The target is the transcription antitermination protein NusB.

Target sequence: MGASVKPAARRNARQFALQAIYSWQITKENVATIEEQFLTSGKYDEEEHRAAEPALAAPETDVSYFRDLLAGVVLNHNELDSKLRPFVSRPMQDLDMMELALLRLAMYEMTRREDVPYKVVINEAIELAKVFAAEDSHKFVNGVLDKAAPHVRKKA

Starting binder: ESRKYKFFKLMEKILKELKEYKEIRSALIQQKFDVFLEASFEEVEKFYYKNIYSKFKDEEDKKILEKVLEKIKEFYESQ

The two are predicted to dock like this:
């Protein structure tokens, strides 16, 4: 059964990857453990063979994209941070944990997901910042990514 | 500050306070917290007892999980 990748399913994968990256940054748990737990949480009760709670059912998610984003960021975070650092005016360790997760996620997509136009990467990161980060974080995220894009994307 | 941002900051504080309780931390981080905020506290509470609390048999762990749920309840009541 082949299924086309829906924009909403990929957007949901970004959102959940952001939350998983954020959790990893806080706890430093094994990424495979976080991934497995995130993919099974609130979605299906294995013992009951039904949705655990219908109101908490996760929306349709591109699972392979989620796995790529999460593992990609965790395994490459030093490289991603190195690419971000010239455009962040303060030490990377002083960033809000959600802002850091957003920048890492977006930088991963910019460097490793050439199938996603860089303007889409930036816009999606801004929208996530509006939902998950502090009031003005989207302006900060936008400024950093706008400056970084020409250095990691050929046509940026 | 958005409701989701405030909730994530609450969870961040809780997870850091539970540094010594790795199994509890692991159970909490598997949750897609923004999905919780789309549901009523009653729905979250039911899910929490069924899927998180039920996995722990130690009374100290259960007391910690009750305190965590109470902080989540207070968040819902304040927002």
């Amino acid at each position: 059964m082949g299924a086309s990748v829906k924009p909403a399913a990929r957007r949901n994968a970004r959102q959940f990857a952001l939350q998983a990256i954020y959790s990893w940054q806080i706890t430093k748990e094994n990424v495979a453990t976080i991934e497995e737990q995130f993919l099974t949480s609130g979605k299906y009760d294995e013992e009951e063979h039904r949705a655990a709670e219908p109101a908490l059912a996760a929306p349709e998610t591109d699972v392979s994209y989620f796995r790529d984003l999460l593992a990609g960021v965790v395994l490459n975070h030093n490289e991603l941070d190195s690419k971000l650092r010239p455009f962040v005016s303060r030490p990377m360790q002083d960033l809000d944990m959600m802002e850091l997760a957003l920048l890492r996620l977006a930088m991963y997509e910019m460097t490793r997901r050439e199938d996603v136009p860089y303007k889409v990467v930036i816009n999606e990161a801004i929208e996530l910042a509006k939902v998950f980060a502090a009031e003005d974080s989207h302006k900060f995220v936008n400024g950093v990514l706008d400056k970084a894009a020409p250095h990691v994307r050929k046509k940026a | 500050e958005s409701r989701k941002y405030k909730f994530f900051k609450l969870m961040e504080k809780i997870l850091k306070e539970l540094k010594e309780y790795k199994e509890i931390r692991s159970a909490l981080i598997q949750q897609k917290f923004d999905v919780f905020l789309e549901a009523s506290f009653e729905e979250v509470e039911k899910f929490y007892y069924k899927n998180i609390y039920s996995k722990f048999k130690d009374e100290e762990d259960k007391k910690i999980l009750e305190k965590v749920l109470e902080k989540i309840k207070e968040f819902y009541e304040s927002q």

Every structure and outcome here is a prediction from a modeled interface, not a measurement.

Q: Binder Q31 sits in a loop and only grazes target F38 and S41. What does Q31G do?

A: The mutant ranks better and becomes the parent sequence, the one that further edits build on. G31 makes little contact itself, but binder S26 gains a backbone hydrogen bond to target Q37, and binder K50 a salt bridge to target E48, while some nearby packing is lost. Glycine probably lets the loop settle differently.

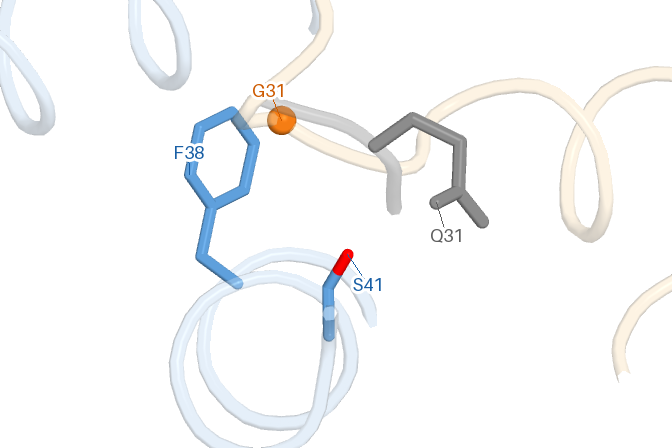
Q31G near target F38 and S41, with the old side chain gray, the new one orange and target residues blue. These views use one predicted model apiece and draw its polar contacts as dashes; only those that persist from model to model count as bonds in the text.

Q: Binder F47, in helix 4, rests against target L56. How does F47W compare?

A: It ranks about the same, so F47 stays. Tryptophan also meets target L56, and its larger ring appears to add nothing.

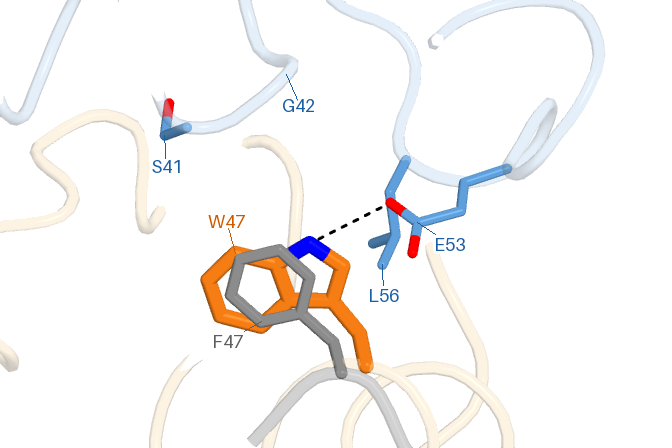
F47W with target S41, G42, E53 and L56.

Q: In helix 1, binder Y5 lies across target F132, A133 and A134. What happens with Y5L?

A: This is a far poorer predicted binder, and it is dropped. No reliable bound arrangement emerges. Leucine is hydrophobic but may lack the broad, flat face this patch needs.

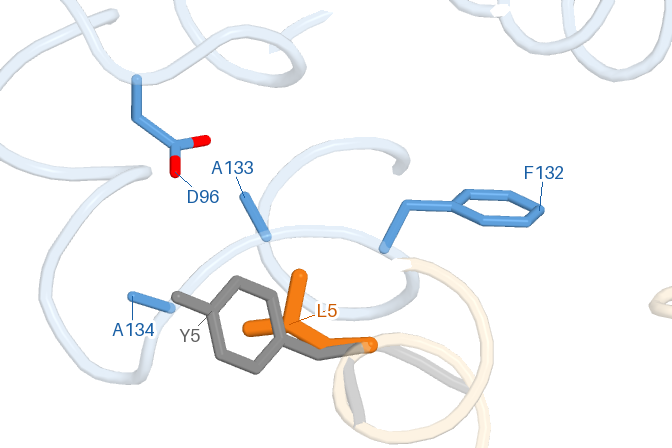
Y5L laid onto the parent's pose, with target D96, F132, A133 and A134.

Q: Binder R25, in helix 2, touches target T27 and hydrogen-bonds to the backbone of target I26. How does R25H fare?

A: The calculation strongly disfavors it, and R25 remains. The mutant cannot be placed with confidence. Perhaps a short, rigid ring cannot follow the surface as a flexible chain does.

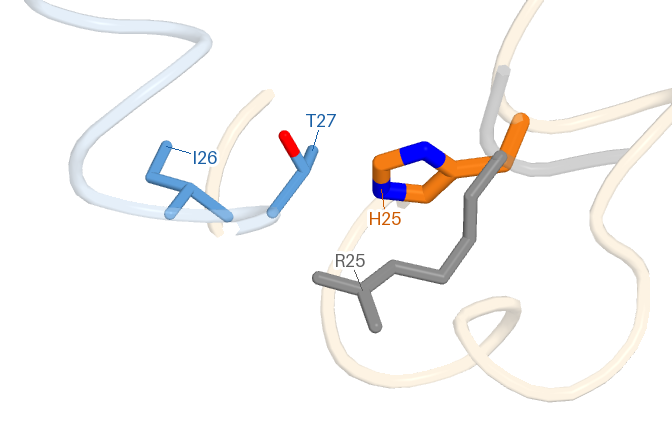
R25H beside target I26 and T27.

Q: Binder S26, also in helix 2, hydrogen-bonds to target Q37 through both backbone and side chain. What follows from S26R?

A: It outperforms the parent sequence in silico and is carried forward. Arginine keeps the backbone bond, lies against target E29 and T33, and forms a salt bridge with that glutamate. Its longer reach likely helps, though this mutant cannot separate packing from charge.

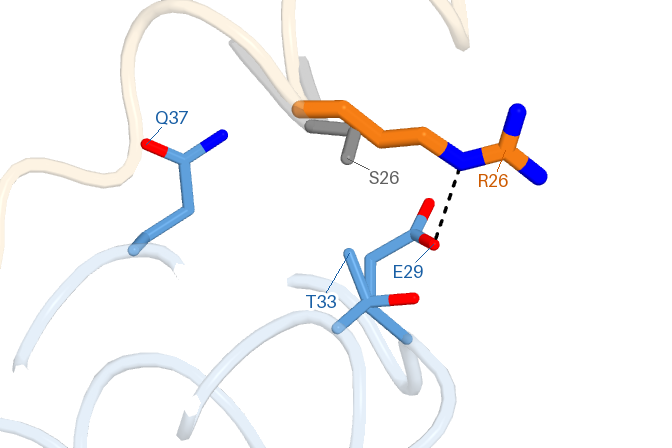
S26R with target E29, T33 and Q37.

Q: With binder R26 now reaching target E29 and T33, what does R26A do?

A: The mutant is inferior by the score and is set aside. Alanine only brushes target Q37 and loses both the packing and the salt bridge, presumably because it is too short.

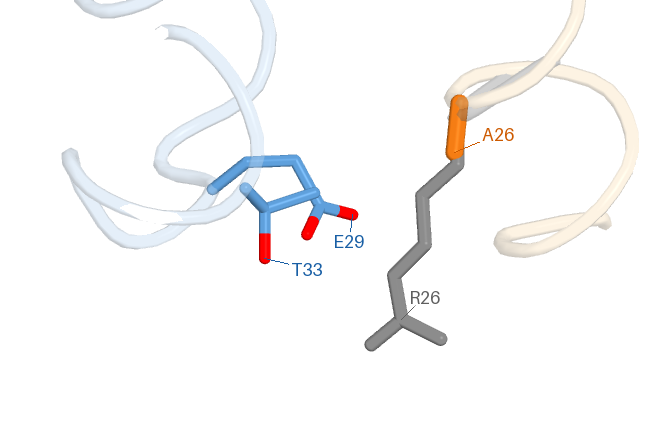
R26A facing target E29 and T33.

Q: How about R26L, replacing the same arginine against target E29 and T33?

A: The score is essentially unchanged, so R26 is retained. Leucine has no salt bridge but still meets target T33, while the neighboring binder loop trades some contacts. This suggests that packing here matters more than positive charge.

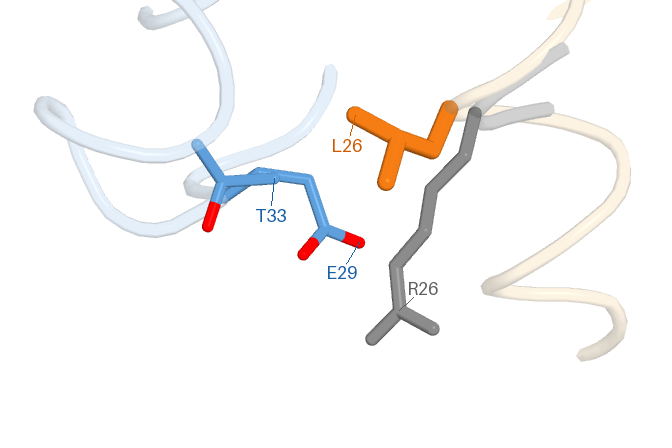
R26L facing target E29 and T33.

Q: Binder loop residue K32 contacts target F16, S41 and A58. In helix 4, binder E43 skims target A55 and L56, and binder F47 leans on that same L56. What comes of K32N+E43D+F47Y?

A: The calculation favors the trio, and all three edits enter the parent sequence. N32 sits against target S41 and G42, D43 has no lasting contact, and Y47 hydrogen-bonds to the backbone of target G42. Binder G31 also gains a backbone bond to target S41. The new bonds may explain the gain, but this mutant alone cannot credit any one edit.

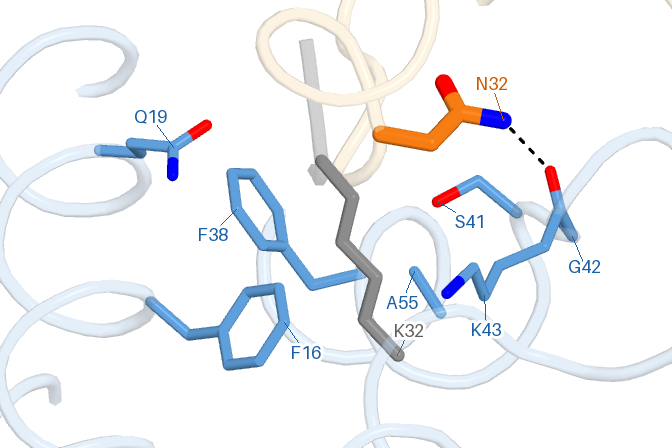
K32N among target F16, Q19, F38, S41, G42, K43 and A55.

Q: Binder R26 still pairs with target E29 and touches target T33. Where does R26E rank?

A: It ranks far worse and is discarded. The model finds no dependable pose. Since neutral leucine is tolerated, repulsion from target E29 is a likelier cause than the missing salt bridge.

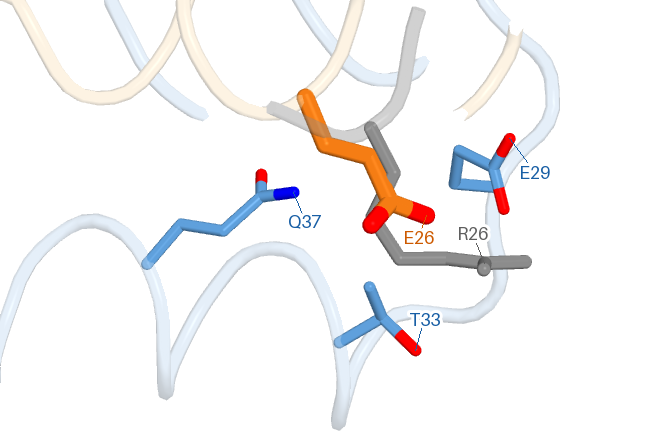
R26E with target E29, T33 and Q37.

Q: Binder E12, in helix 1, hydrogen-bonds to target Y22 and nestles among target Y22, I26 and M97. What is the effect of E12I?

A: The mutant underperforms by a wide margin in silico, so E12 stays. Its placement is uncertain. Although the surroundings are largely hydrophobic, isoleucine cannot accept the tyrosine's hydrogen bond, and its branched shape may fit poorly.

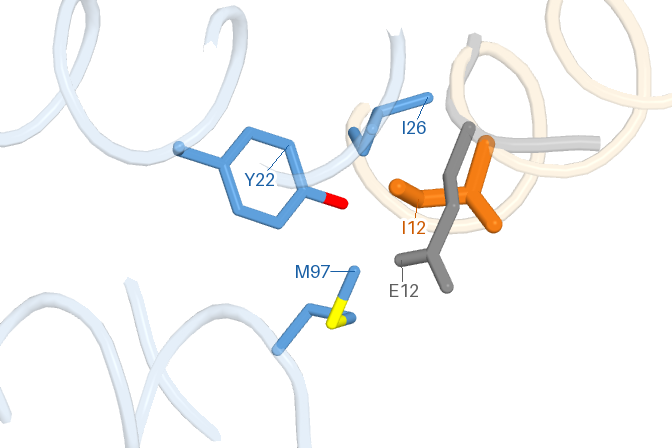
E12I laid onto the parent's pose, with target Y22, I26 and M97.

Q: In the current parent sequence, binder R25 simply rests on target T27. How does R25Q do?

A: It is superior by the score and is kept. Glutamine touches the same target T27, so the contacts do not explain the improvement.

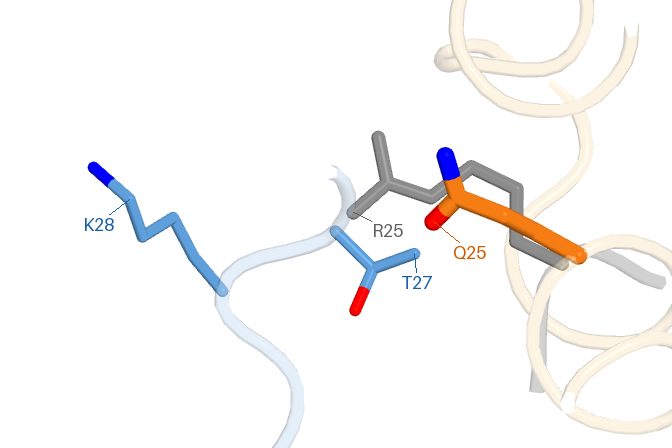
R25Q beside target T27 and K28.

Q: What if binder E12, bonded to target Y22 and touching target I26 and M97, takes the edit E12Y?

A: The result is a much poorer predicted binder, and the parent sequence stands. No trustworthy pose is found. Tyrosine can form hydrogen bonds, but its bulky ring probably cannot reproduce glutamate's geometry.

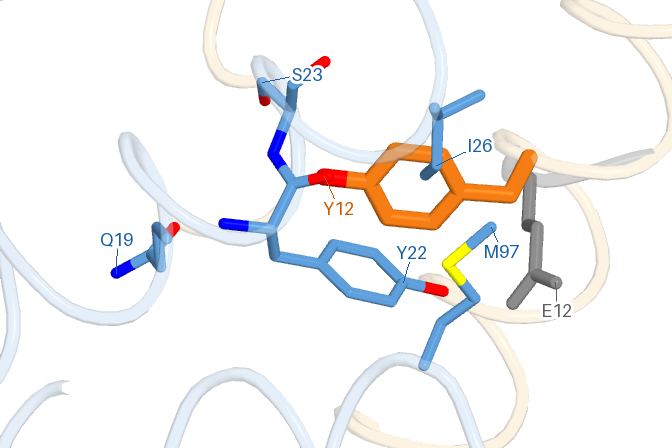
E12Y laid onto the parent's pose, with target Q19, Y22, S23, I26 and M97.

Q: Binder Q30, in the loop after helix 2, has only glancing contact with target Q37, F38 and S41. What does Q30F bring?

A: It ranks worse and is not adopted. The ring hardly engages target F38 or S41. Among other shifts, binder I29 loses its backbone bond to target Q37, so the edit may disturb the loop without adding useful packing of its own.

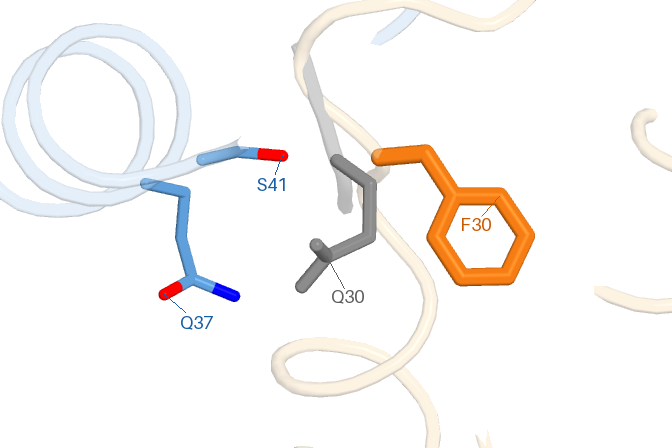
Q30F near target Q37 and S41.

Q: Binder Y47 hydrogen-bonds to the backbone of target G42 and leans on target L56. How does Y47V compare?

A: The calculation disfavors it, leaving Y47 in place. Valine touches target Y44 instead, and binder K50 loses its salt bridge to target D45. Valine seems too short for tyrosine's contacts, and it has no hydroxyl.

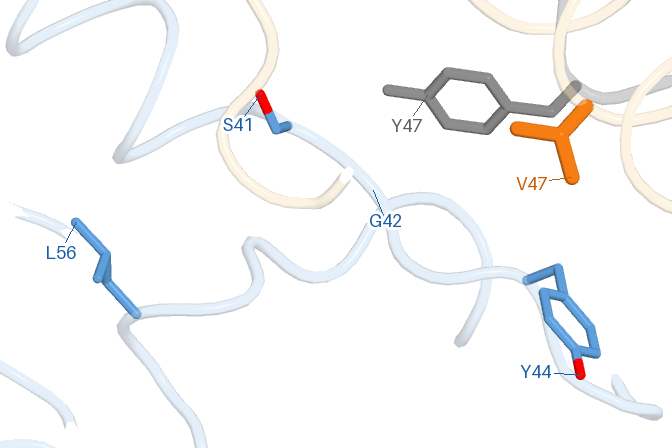
Y47V with target S41, G42, Y44 and L56.

Q: Binder L15, in helix 1, covers target I26 and T27. Binder D34, in helix 3, hydrogen-bonds to target Q15 and Q19 and touches target F132, while binder loop residue A39 meets target L56. What happens with L15N+D34I+A39Y?

A: This mutant is far inferior by the score, and none of its edits is kept. It has no convincing docked position. Lost hydrophobic packing at 15, lost hydrogen bonds at 34 or crowding at 39 could each be responsible.

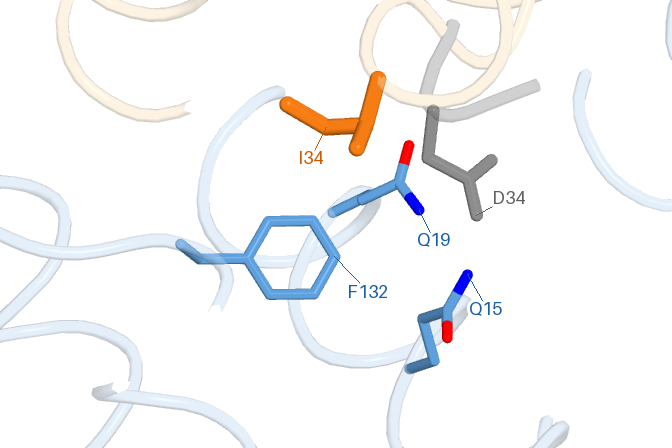
D34I with target Q15, Q19 and F132.

Q: Binder Y5 still spans target F132, A133 and A134. How does Y5K fare?

A: It ranks far worse, so Y5 remains. As with leucine, the model cannot settle on a pose. A similar result from a hydrophobic and a charged replacement points to a need for tyrosine's ring.

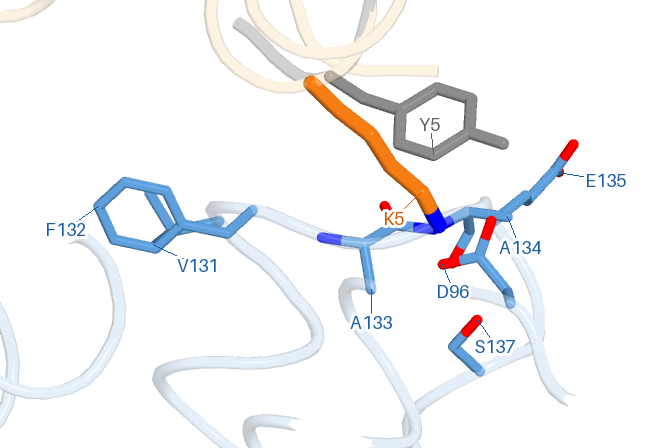
Y5K laid onto the parent's pose, with target D96, V131, F132, A133, A134, E135 and S137.

Q: Binder F8, in helix 1, fits among target Q19, Y22, M98 and F132, with a backbone bond to that Y22. What does F8V do?

A: It underperforms heavily in silico and is dropped. Valine keeps the backbone bond and its contact with target Y22 and M98, but no longer reaches target Q19 or F132. Binder D34 also loses its hydrogen bond to target Q19. The smaller side chain likely leaves the pocket underfilled.

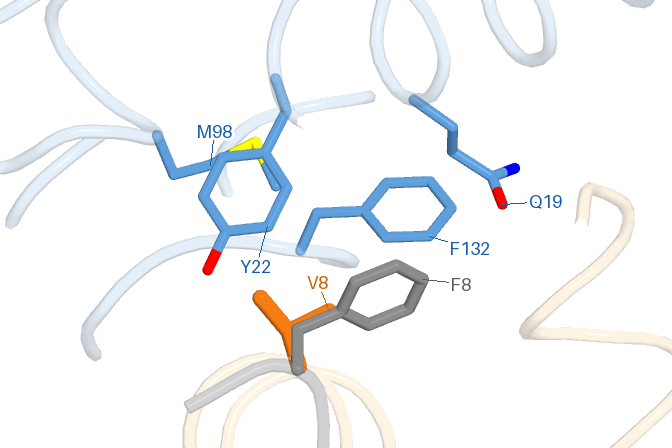
F8V among target Q19, Y22, M98 and F132.

Q: Binder N32 now touches target S41 and hydrogen-bonds to the backbone of target L56. What follows from N32M?

A: The calculation strongly disfavors this mutant, and N32 stays. Methionine finds no stable partner and the binder shifts, with its L15 and Q25 leaving target T27 and its R26 leaving target T33. A polar side chain here may help hold the loop in register.

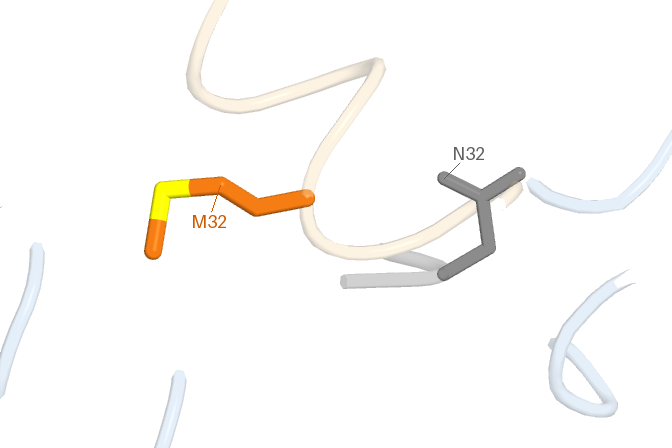
N32M with the old binder laid onto the new pose and no target residue close enough to draw.

Q: Binder Y47 meets target L56 and bonds to the backbone of target G42. What is the effect of Y47F, which removes only the hydroxyl?

A: The mutant is a poorer predicted binder, so Y47 is retained. Phenylalanine still rests on target L56 but loses the hydrogen bond. This isolates one edit from K32N+E43D+F47Y and suggests that the hydroxyl contributes to that gain.

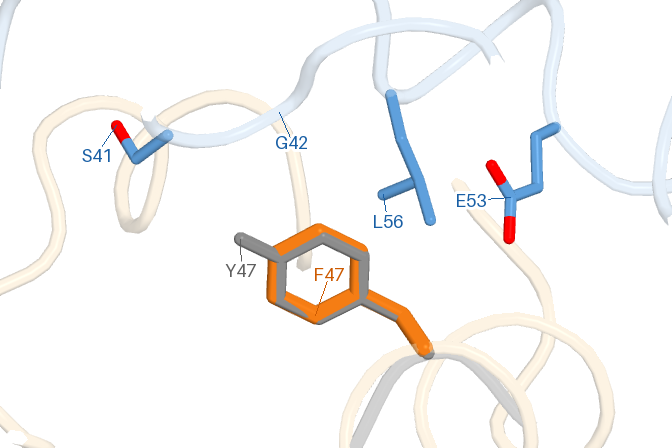
Y47F with target S41, G42, E53 and L56.

The best design overall carries R25Q+S26R+Q31G+K32N+E43D+F47Y. It ranks far better than the start, and its interface is predicted with confidence.

Final binder: ESRKYKFFKLMEKILKELKEYKEIQRALIQGNFDVFLEASFEDVEKYYYKNIYSKFKDEEDKKILEKVLEKIKEFYESQ

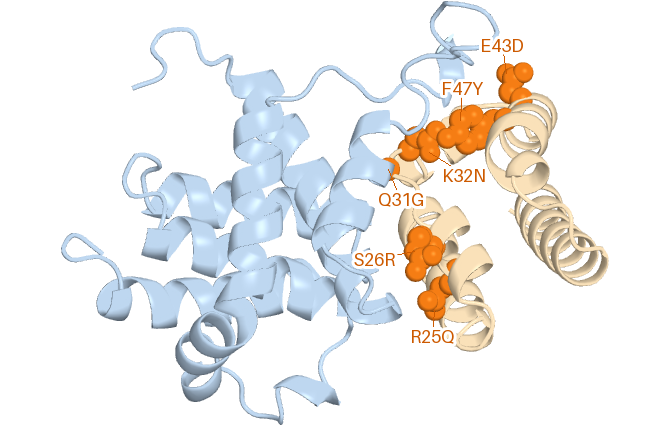
The whole final complex, with the target pale blue, the binder pale orange and the side chains that differ from the start as orange spheres.

Against NusB, the predictions favor a binder anchored through helix 1, with tyrosine at 5 across target F132 to A134, phenylalanine at 8 in the pocket by target Y22 and M98, and glutamate at 12 bonding to target Y22. In helix 2, they favor glutamine at 25 against target T27, and a side chain at 26 that reaches target T33, either arginine or leucine. Farther along the binder, they favor glycine at 31, a polar residue such as asparagine at 32, and tyrosine at 47, whose hydroxyl reaches the backbone of target G42. Binder L15, D34 and A39 seem worth keeping, though they are tested only together.

The predictions disfavor replacing the aromatic rings at binder positions 5, 8 and 47 with the nonaromatic side chains tried, and placing a negative charge at 26 opposite target E29. They also count against isoleucine or tyrosine at 12, histidine at 25, and large hydrophobic residues at loop positions 30 and 32.